# Seating a minibinder on a Paracoccus Nudix protein

A tryptophan flanked by two prolines marks the binding site on the target, a Nudix hydrolase domain-containing protein from Paracoccus. The binder is a 94-residue minibinder. All structures and effects on binding described here are computed predictions, and none is a laboratory measurement.

Target sequence: MKPGSALCDDDLGLDWRGAKLVLTCGDSLLVLRRDDIAGIPWPGMWDLPGGAREPGEGPRACALRELFEETGLRLDPARLSGFARALPHRPGRHGFYFTAVLTPAEAASARLGDEGTELRLMPAAEFVAHPQAVPHFRAIVAAMLGLDQPRP

Starting binder: GYYWYYSDGDSGLLDVVEVGDLIFNFVYADGAIYVPIRNKNYPLILVVELSNDPEEFDLKAYIGFVKSLKEEIKGLSPKEQLKRAKELIEEYIK

The two are predicted to dock like this:
């Protein structure tokens, strides 16, 4: 019997285009390195799991679909805590950010999918200070985890 | 002004400029303009924040500037090309 089919995936009526996951295990963060190709915004940079909304998708479903595609991990939607974050300079536009704690077994079972070039369990302090991590995700992770972000 | 993007959820690609082996991806994200800088022959990526005022940002001026860097990077190793390009862009912002 499949659990959880009635779980609400409410987007609050917000205008949003993507969802990201801050997945921790101990002091580390599950991150992936983007493909190093010229036609994307952040080629070769360290990124959070997640991605763009598909038609009809709620934000939890979006985040979990991307997580499975990118890492092979399947998490129960009930494990996600999250919020909608308003984008600067784009009235009404939001991005969804979810957190969950991975078990060591879950973290060890994650494997790189078809997109990206590397999957890593990176110390969170390293990510928020990493010159090759996507800059606004460094700030968001620092705020969500209560870490200091060194100035560039 | 205005901006456009190819969304990956949170970011938009404004333009890509190649200068020899250097590649400059101009990106709008989270209210700011950045340029990740790559060299085809080196794995390091350097990122410069160009502006936190996207309504006043002159993309064409920056494209022209990075194209002018061709002579400045001539003869440098891939690693030194990256460091030099970052340095010159940071000076240009000032």
């Amino acid at each position: 019997m499949k659990p959880g089919s009635a779980l609400c995936d409410d987007d609050l009526g917000l205008d949003w285009r993507g969802a990201k996951l801050v997945l921790t295990c101990g002091d580390s963060l599950l991150v992936l390195r983007r493909d190093d190709i010229a036609g994307i915004p952040w080629p070769g940079m360290w990124d959070l799991p997640g991605g763009a909304r598909e038609p009809g998708e709620g934000p939890r479903a979006c985040a979990l679909r991307e997580l499975f595609e990118e890492t092979g991990l399947r998490l129960d939607p009930a494990r996600l805590s999250g919020f909608a974050r308003a984008l600067p300079h784009r009235p009404g536009r939001h991005g969804f950010y979810f957190t969950a704690v991975l078990t060591p077994a879950e973290a060890a079972s994650a494997r790189l999918g078809d997109e990206g070039t590397e999957l890593r369990l990176m110390p969170a302090a390293e990510f928020v200070a990493h010159p090759q991590a996507v800059p606004h995700f460094r700030a968001i992770v620092a705020a969500m985890l209560g870490l200091d972000q060194p100035r560039p | 002004g205005y901006y456009w993007y190819y969304s990956d959820g949170d970011s938009g690609l404004l333009d890509v400029v190649e200068v020899g082996d250097l590649i400059f991806n101009f990106v709008y994200a989270d209210g700011a303009i950045y340029v990740p800088i790559r060299n085809k022959n080196y794995p390091l990526i350097l990122v410069v924040e160009l502006s936190n005022d996207p309504e006043e940002f002159d993309l064409k001026a920056y494209i022209g500037f990075v194209k002018s860097l061709k002579e400045e990077i001539k003869g440098l190793s891939p690693k030194e090309q990256l460091k030099r390009a970052k340095e010159l862009i940071e000076e240009y912002i000032k």

The tryptophan is target Trp42, in the loop running from Asp36 to Pro43. Each round makes one mutation in the parent sequence, meaning the best binder so far.

## Round 1: Pro36 to Ile

Is binding to the target preserved, improved or reduced when Pro36 becomes Ile? It is predicted to improve.

On the binder's third strand, proline touches only target Trp42. Isoleucine keeps that contact and also reaches target Pro43 and Met45. Its branched hydrocarbon chain probably covers this nonpolar patch more fully, and it generally suits a strand better than proline does. Ile36 is carried forward.

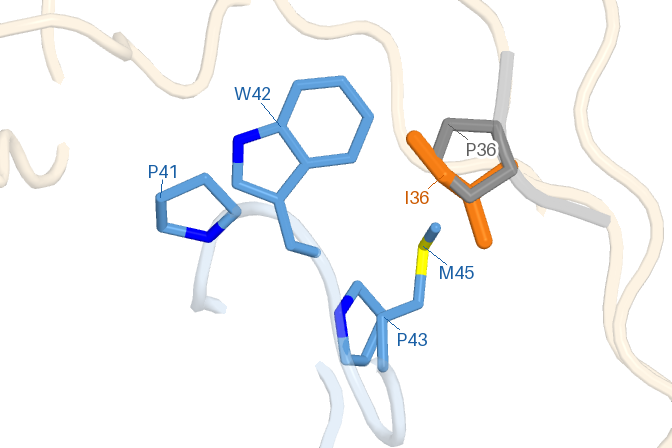
Pro36 to Ile, with the old side chain gray, the new one orange, and target Pro41, Trp42, Pro43 and Met45 blue. Each close-up shows one of several predicted models, with close polar atoms joined by dashes; a bond that most other predictions lack is treated as absent in the text.

## Round 2: Gly9 to Ser

Should Gly9 to Ser be considered a gain-of-binding mutation? No, its computed effect is about neutral.

Gly9 lies in a binder loop and grazes target Arg17, Gly18 and Leu87. Serine finds no consistent partner, perhaps because it is too small to use the surface nearby. The parent sequence stays as it is.

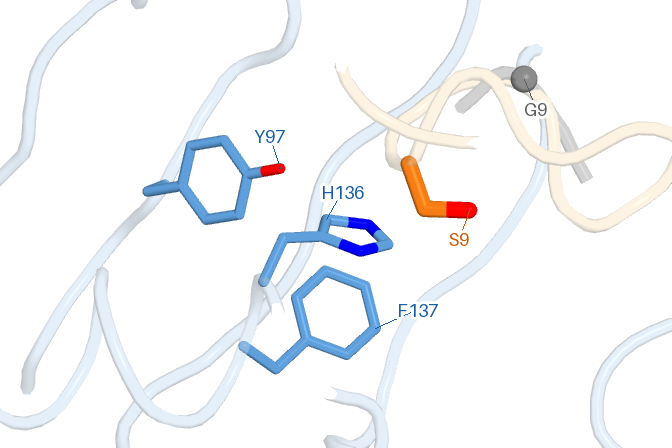
Gly9 to Ser, with the old binder overlaid on the new pose beside target Tyr97, His136 and Phe137.

## Round 3: Gly9 to Phe

Does the Gly9 to Phe variant hold the target more tightly? Seemingly yes, according to the model.

The ring settles against target Arg17, Gly18, Ala19, Lys20, Gly51, Ala52, Leu87 and Gly95, while the residue's backbone hydrogen-bonds to target His89 and Arg90. The target's glycines and alanines plausibly leave a hollow that a flat, nonpolar ring can fill.

Elsewhere, binder Tyr6 meets target Gly39, binder Ser7 hydrogen-bonds to target Arg90, and binder Asp8 regains its starting salt bridge with target Arg34. Binder Tyr28 and Asp30 lose contacts in the target loop around Pro88. Phe9 joins the parent sequence.

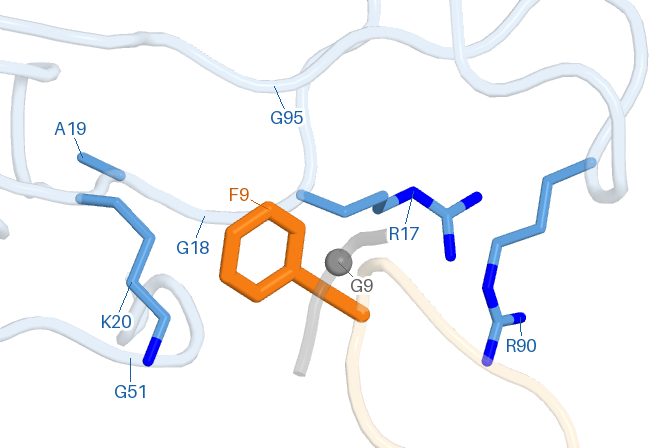
Gly9 to Phe among target Arg17, Gly18, Ala19, Lys20, Gly51, Arg90 and Gly95.

## Round 4: Asp10 to Asn

What does Asp10 to Asn do to binding? It is predicted to impair it severely.

In the binder loop, Asp10 rests against target Phe137. With asparagine, the model cannot place the binder reliably, so there are no new contacts to compare. The two side chains are similar in size, which suggests that the negative charge matters, although the Phe137 contact does not explain why. Asp10 stays.

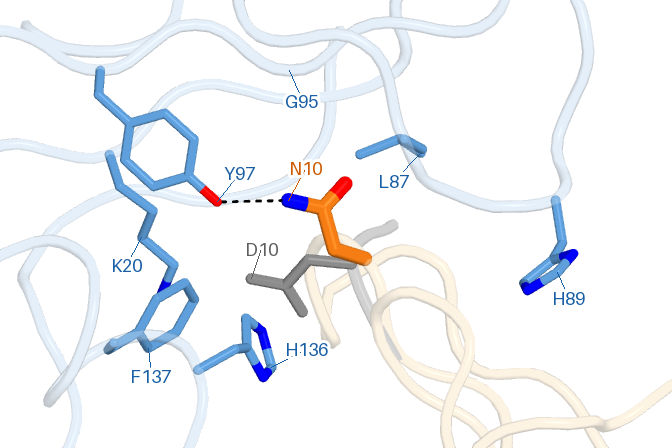
Asp10 to Asn, shown with target Lys20, His89, Tyr97, His136 and Phe137.

## Round 5: Asn25 to Phe

How does Asn25 to Phe look for binding? Poor, as modelled binding deteriorates.

From the binder's second strand, Asn25 hydrogen-bonds to the backbone of target Ile40 and leans on Pro43. Phenylalanine touches target Ala38 and Pro43 but cannot make that bond, a likely reason for the decline. Binder Ile36 and Arg38 also lose touch with target Pro43, while binder Tyr28 and Asp30 recover contacts with target Pro88. The mutation is dropped.

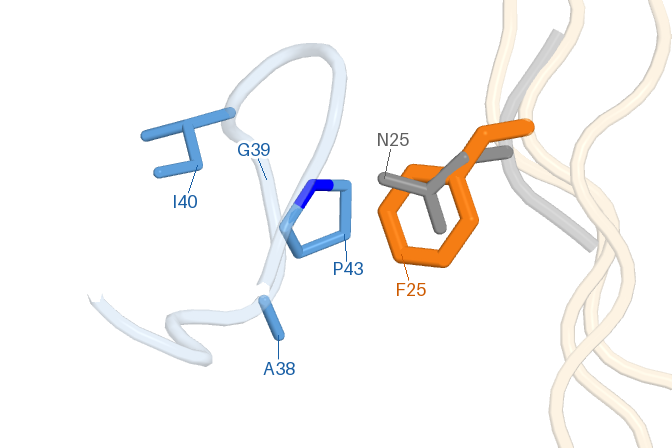
Asn25 to Phe beside target Ala38, Gly39, Ile40 and Pro43.

## Round 6: Phe9 to Glu

Does Phe9 to Glu damage the interface? Yes, binding is expected to suffer.

The ring's broad footprint shrinks to target Gly18 and Gly51, and the backbone hydrogen bonds to target His89 and Arg90 disappear. Binder Ser7 also lets go of Arg90. Glutamate forms no salt bridge with target Arg17 or Lys20, so filling the hollow seems to matter more than matching the charges around it. Phe9 is retained.

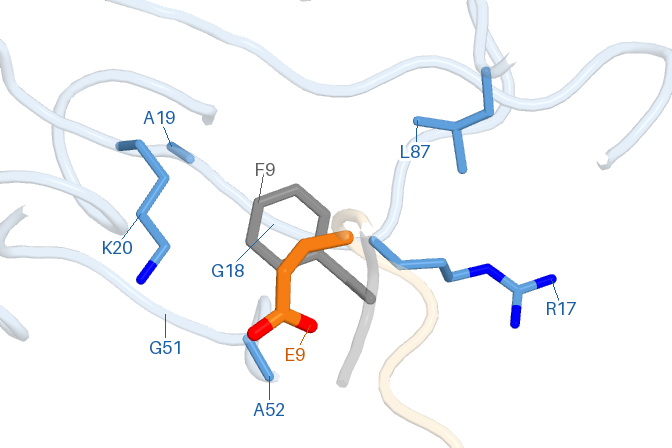
Phe9 to Glu among target Arg17, Gly18, Ala19, Lys20, Gly51, Ala52 and Leu87.

## Round 7: Ile45 to Trp

Is binding preserved, improved or reduced following Ile45 to Trp? It is greatly reduced in the prediction.

Ile45 sits in a later binder loop, nestling against target Gly44 and Gln132 and hydrogen-bonding to Gln132 through its own backbone. The tryptophan variant yields no trustworthy arrangement of the complex. Its double ring may be too bulky for the space, though no contacts are available to confirm this. The parent sequence is unchanged.

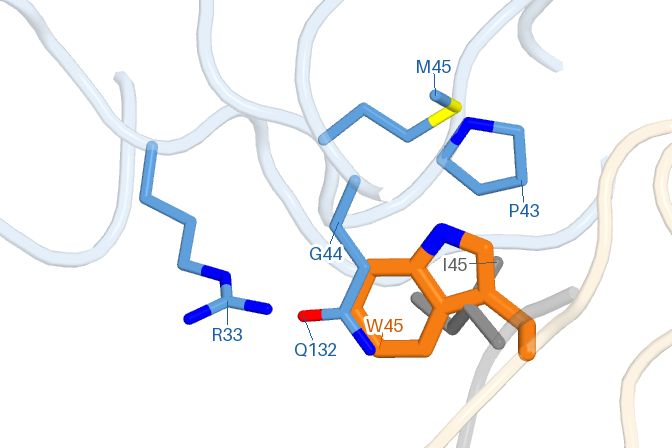
Ile45 to Trp, shown with target Arg33, Pro43, Gly44, Met45 and Gln132.

## Round 8: Ile45 to Asn

Does Ile45 to Asn count as a gain-of-binding mutation? No, it is predicted to lose binding strength.

Asparagine keeps the backbone hydrogen bond to target Gln132 and adds one to the backbone of target Pro43, while binder Arg38 gains packing against target Asp36. However, isoleucine's fit against target Gly44 and Gln132 is gone. Taken with the tryptophan result, this suggests a preference for a medium-sized nonpolar side chain. Ile45 remains.

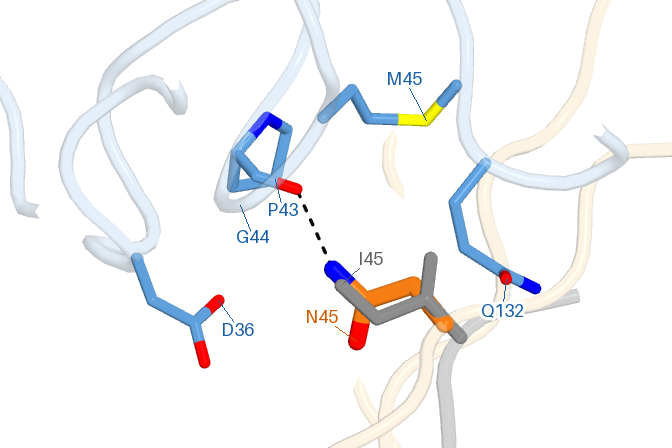
Ile45 to Asn near target Asp36, Pro43, Gly44, Met45 and Gln132.

## Round 9: Asp8 to Ile

Does the Asp8 to Ile variant grip the target more tightly? Seemingly not; its modelled grip loosens sharply.

Asp8, in the same binder loop as Phe9, forms a salt bridge with target Arg34, touches Pro41 and makes a backbone hydrogen bond to Arg90. With isoleucine, the binder's position becomes uncertain. A hydrocarbon cannot pair with arginine's charge, so the loop probably loses an anchor. Asp8 is kept.

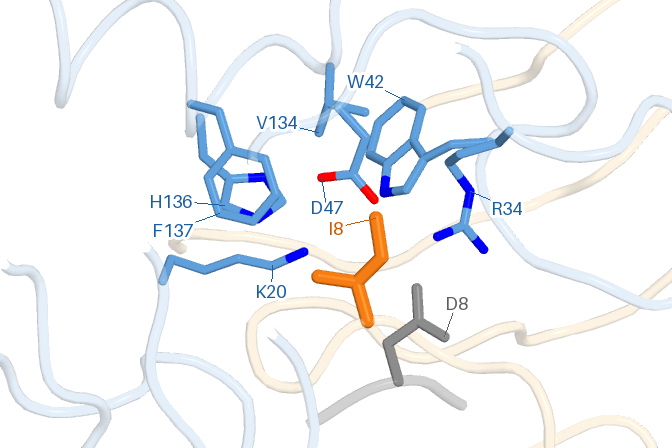
Asp8 to Ile, shown with target Lys20, Arg34, Trp42, Asp47, His136 and Phe137.

## Round 10: Gly12 to Glu

What effect does Gly12 to Glu have on binding? It enhances computed binding.

Gly12, on the binder's first strand, only brushes target Pro41 and His89. Glutamate has the reach and charge to form a salt bridge with target Arg90, which may account for the gain. Binder Asp10 also comes against target His136, while binder Tyr6 leaves target Pro41 and binder Ser7 loses its hydrogen bond to Arg90. Glu12 is carried forward.

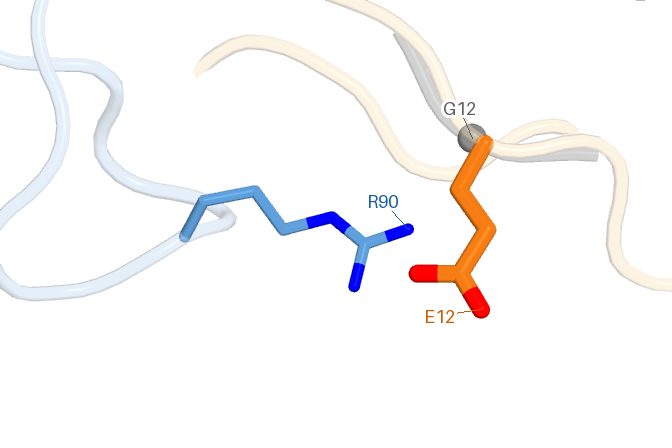
Gly12 to Glu with target Arg90.

## Round 11: Leu44 to Lys

How does binding look after Leu44 to Lys? Promising, with an improvement predicted.

At this binder loop position, both side chains merely skim target Gln132, so the contacts do not explain the gain. Lysine may simply be better suited to the water at the edge of the interface. Lys44 enters the parent sequence.

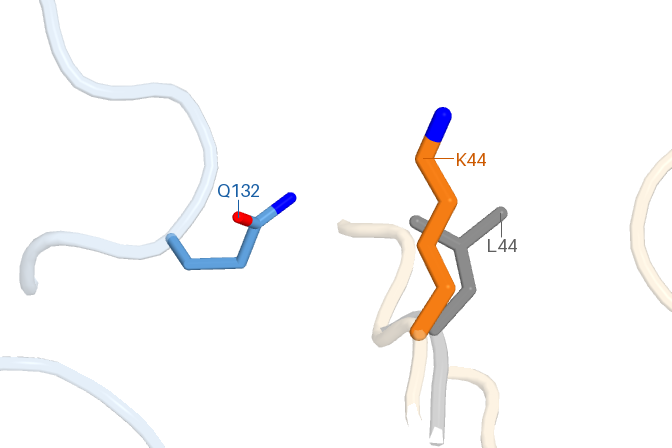
Leu44 to Lys beside target Gln132.

## Round 12: Tyr3 to Lys

Would Tyr3 to Lys harm the interface? No, binding is expected to hold at about the same level.

Neither residue makes a lasting contact with the target from this loop near the start of the binder chain, which fits the lack of effect. The parent sequence keeps Tyr3.

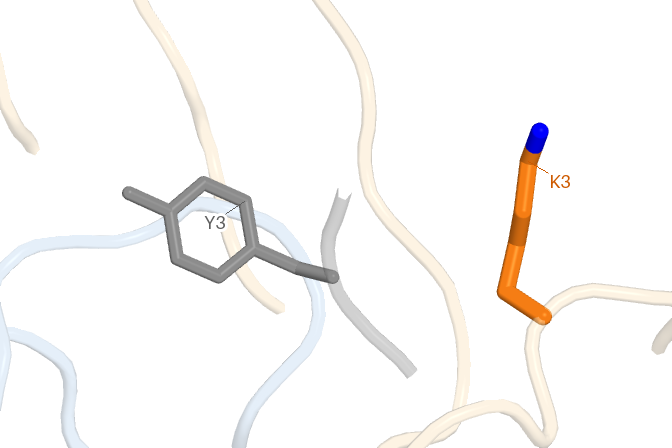
Tyr3 to Lys, with the old binder overlaid on the new pose and no target residue close enough to draw.

## Round 13: Tyr28 to His

Does Tyr28 to His preserve, improve or reduce binding? Predicted binding is roughly preserved.

From the binder's second strand, either ring lies against target His89, so the smaller one appears to be an adequate substitute. Binder Asp30 adds a backbone hydrogen bond to His89 without evident benefit. The mutation is not adopted.

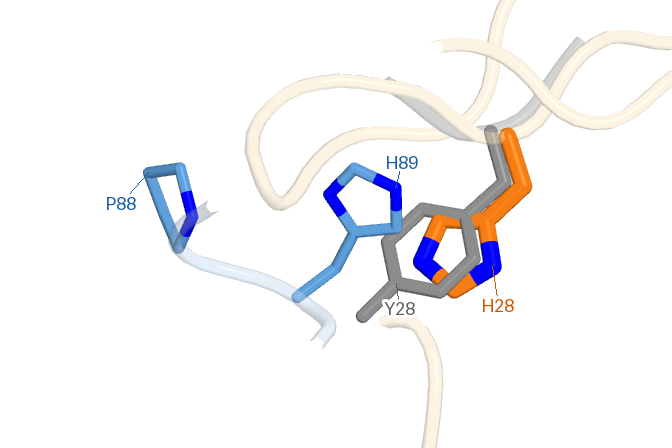
Tyr28 to His next to target Pro88 and His89.

## Round 14: Phe9 to Lys

Should Phe9 to Lys be regarded as a gain-of-binding mutation? No, the model predicts a large loss.

Lysine touches target Arg17, Gly18 and Ala52 but gives up Ala19, Lys20, Gly51 and Gly95. Next door, binder Asp10 shifts from target His136 and Phe137 to Leu87. Binder Tyr28 picks up contacts with target Pro88 and Arg90, to no avail.

Like glutamate, lysine probably fills the hollow poorly, and its positive charge may also be repelled by target Arg17 and Lys20. Phe9 stays.

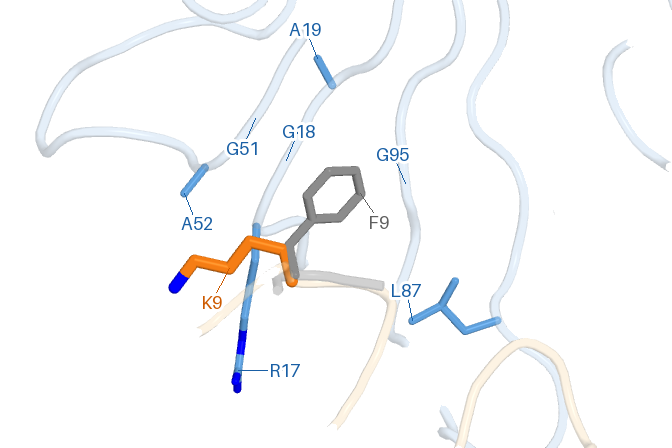
Phe9 to Lys among target Arg17, Gly18, Ala19, Gly51, Ala52, Leu87 and Gly95.

## Round 15: Ser11 to Tyr

Does Ser11 to Tyr give the binder a tighter hold? Seemingly not; its predicted hold is far weaker.

Ser11, in the binder loop, tucks against target Pro41 and Trp42 and hydrogen-bonds to Trp42. Tyrosine still touches both but trades that bond for others to target Arg34 and Asp47, and presses on Arg34, His136 and Phe137. Binder Asp10 gains a hydrogen bond to target Tyr97, binder Tyr28 and Asp30 engage target Pro88, and binder Asp8 slips off target Pro41.

More contacts need not mean a better fit. The large ring may crowd the loop around binder Asp8, and the lost bond to Trp42 may be hard to replace. Ser11 is retained.

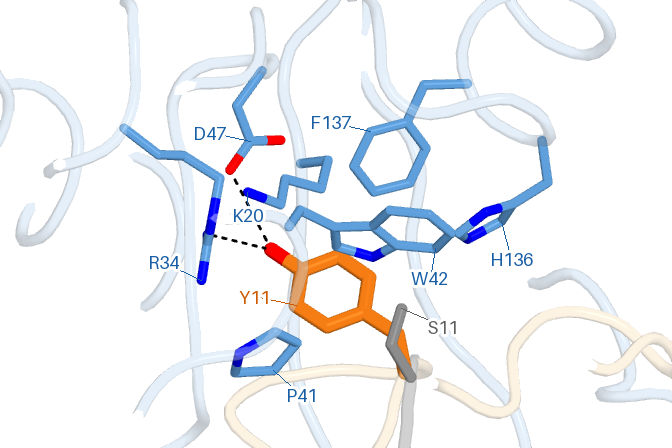
Ser11 to Tyr with target Arg34, Pro41, Trp42, Asp47, His136 and Phe137.

## Round 16: Tyr34 to Phe

What does Tyr34 to Phe do to binding? It leaves modelled binding essentially unchanged.

On the binder's third strand, both rings rest on target Trp42 and Pro135. Tyrosine's hydroxyl therefore seems to contribute little. The parent sequence keeps Tyr34.

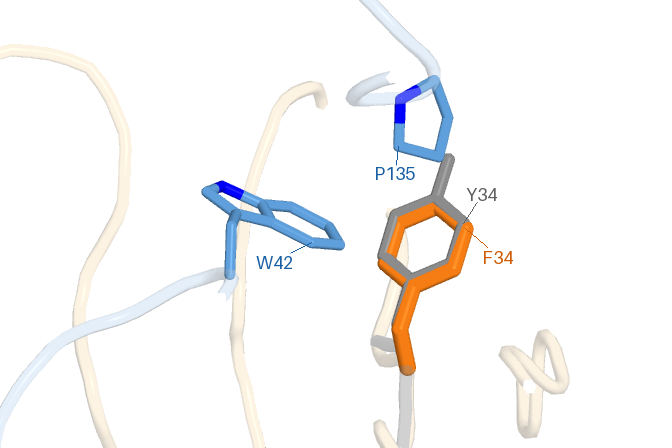
Tyr34 to Phe beside target Trp42 and Pro135.

## Round 17: Ile23 to Asn

How does Ile23 to Asn look for binding? Unremarkable, with computed binding about the same.

Both residues make only glancing contact with target Ala38 from the binder's second strand. The salt bridge between binder Glu12 and target Arg90 disappears at no clear cost, a reason for caution in crediting that bridge alone for the gain in round 10. Ile23 stays.

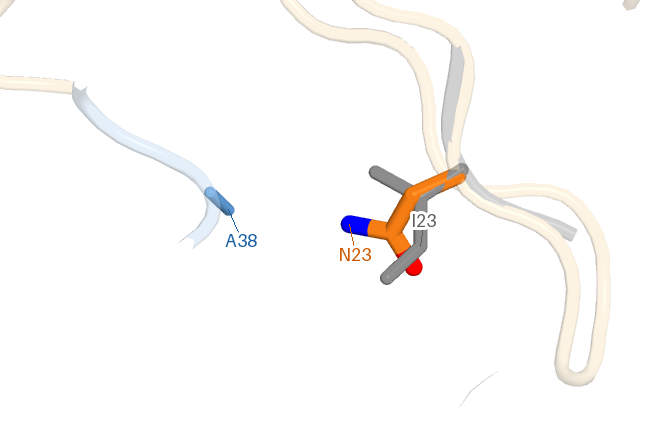
Ile23 to Asn near target Ala38.

## The best design

The best design combines Pro36 to Ile, Gly9 to Phe, Gly12 to Glu and Leu44 to Lys. It is predicted to bind far better than the starting binder, and its interface is modelled with confidence.

Final binder: GYYWYYSDFDSELLDVVEVGDLIFNFVYADGAIYVIIRNKNYPKILVVELSNDPEEFDLKAYIGFVKSLKEEIKGLSPKEQLKRAKELIEEYIK

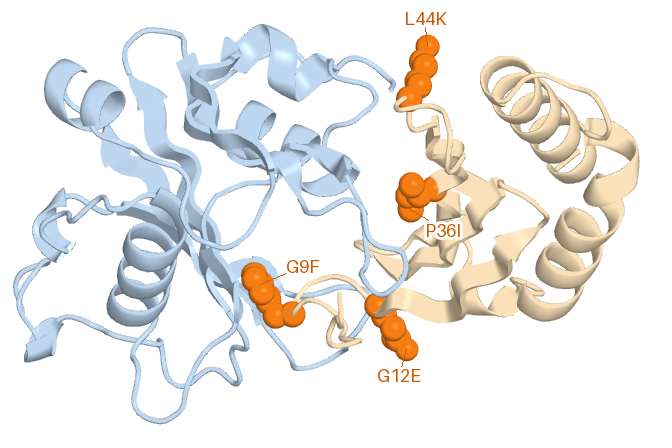
The whole final complex, with the target pale blue, the binder pale orange and the side chains that differ from the start as orange spheres.

## What this target wants from a binder

The predictions favor a closely fitted binder loop at positions 8 to 11. Asp8 offers a negative charge to target Arg34, Phe9 sets a nonpolar ring beside target Gly18 and Gly51, Asp10 keeps an acid by target His136 and Phe137, and the small Ser11 hydrogen-bonds to target Trp42. Glutamate at binder position 12, within reach of target Arg90, is also favored.

Around the target's tryptophan loop, the model prefers medium-sized nonpolar side chains at binder positions 36 and 45, and a polar one such as Asn25 that can bond to the target backbone. Either ring tried serves at binder positions 28 and 34, the mutations at 3 and 23 matter little, and lysine is favored at 44 for unclear reasons.

The predictions argue against removing the acids at binder positions 8 and 10, putting a charge at 9, placing bulky rings at 11, 25 or 45, or trading the packing of Ile45 for a hydrogen bond.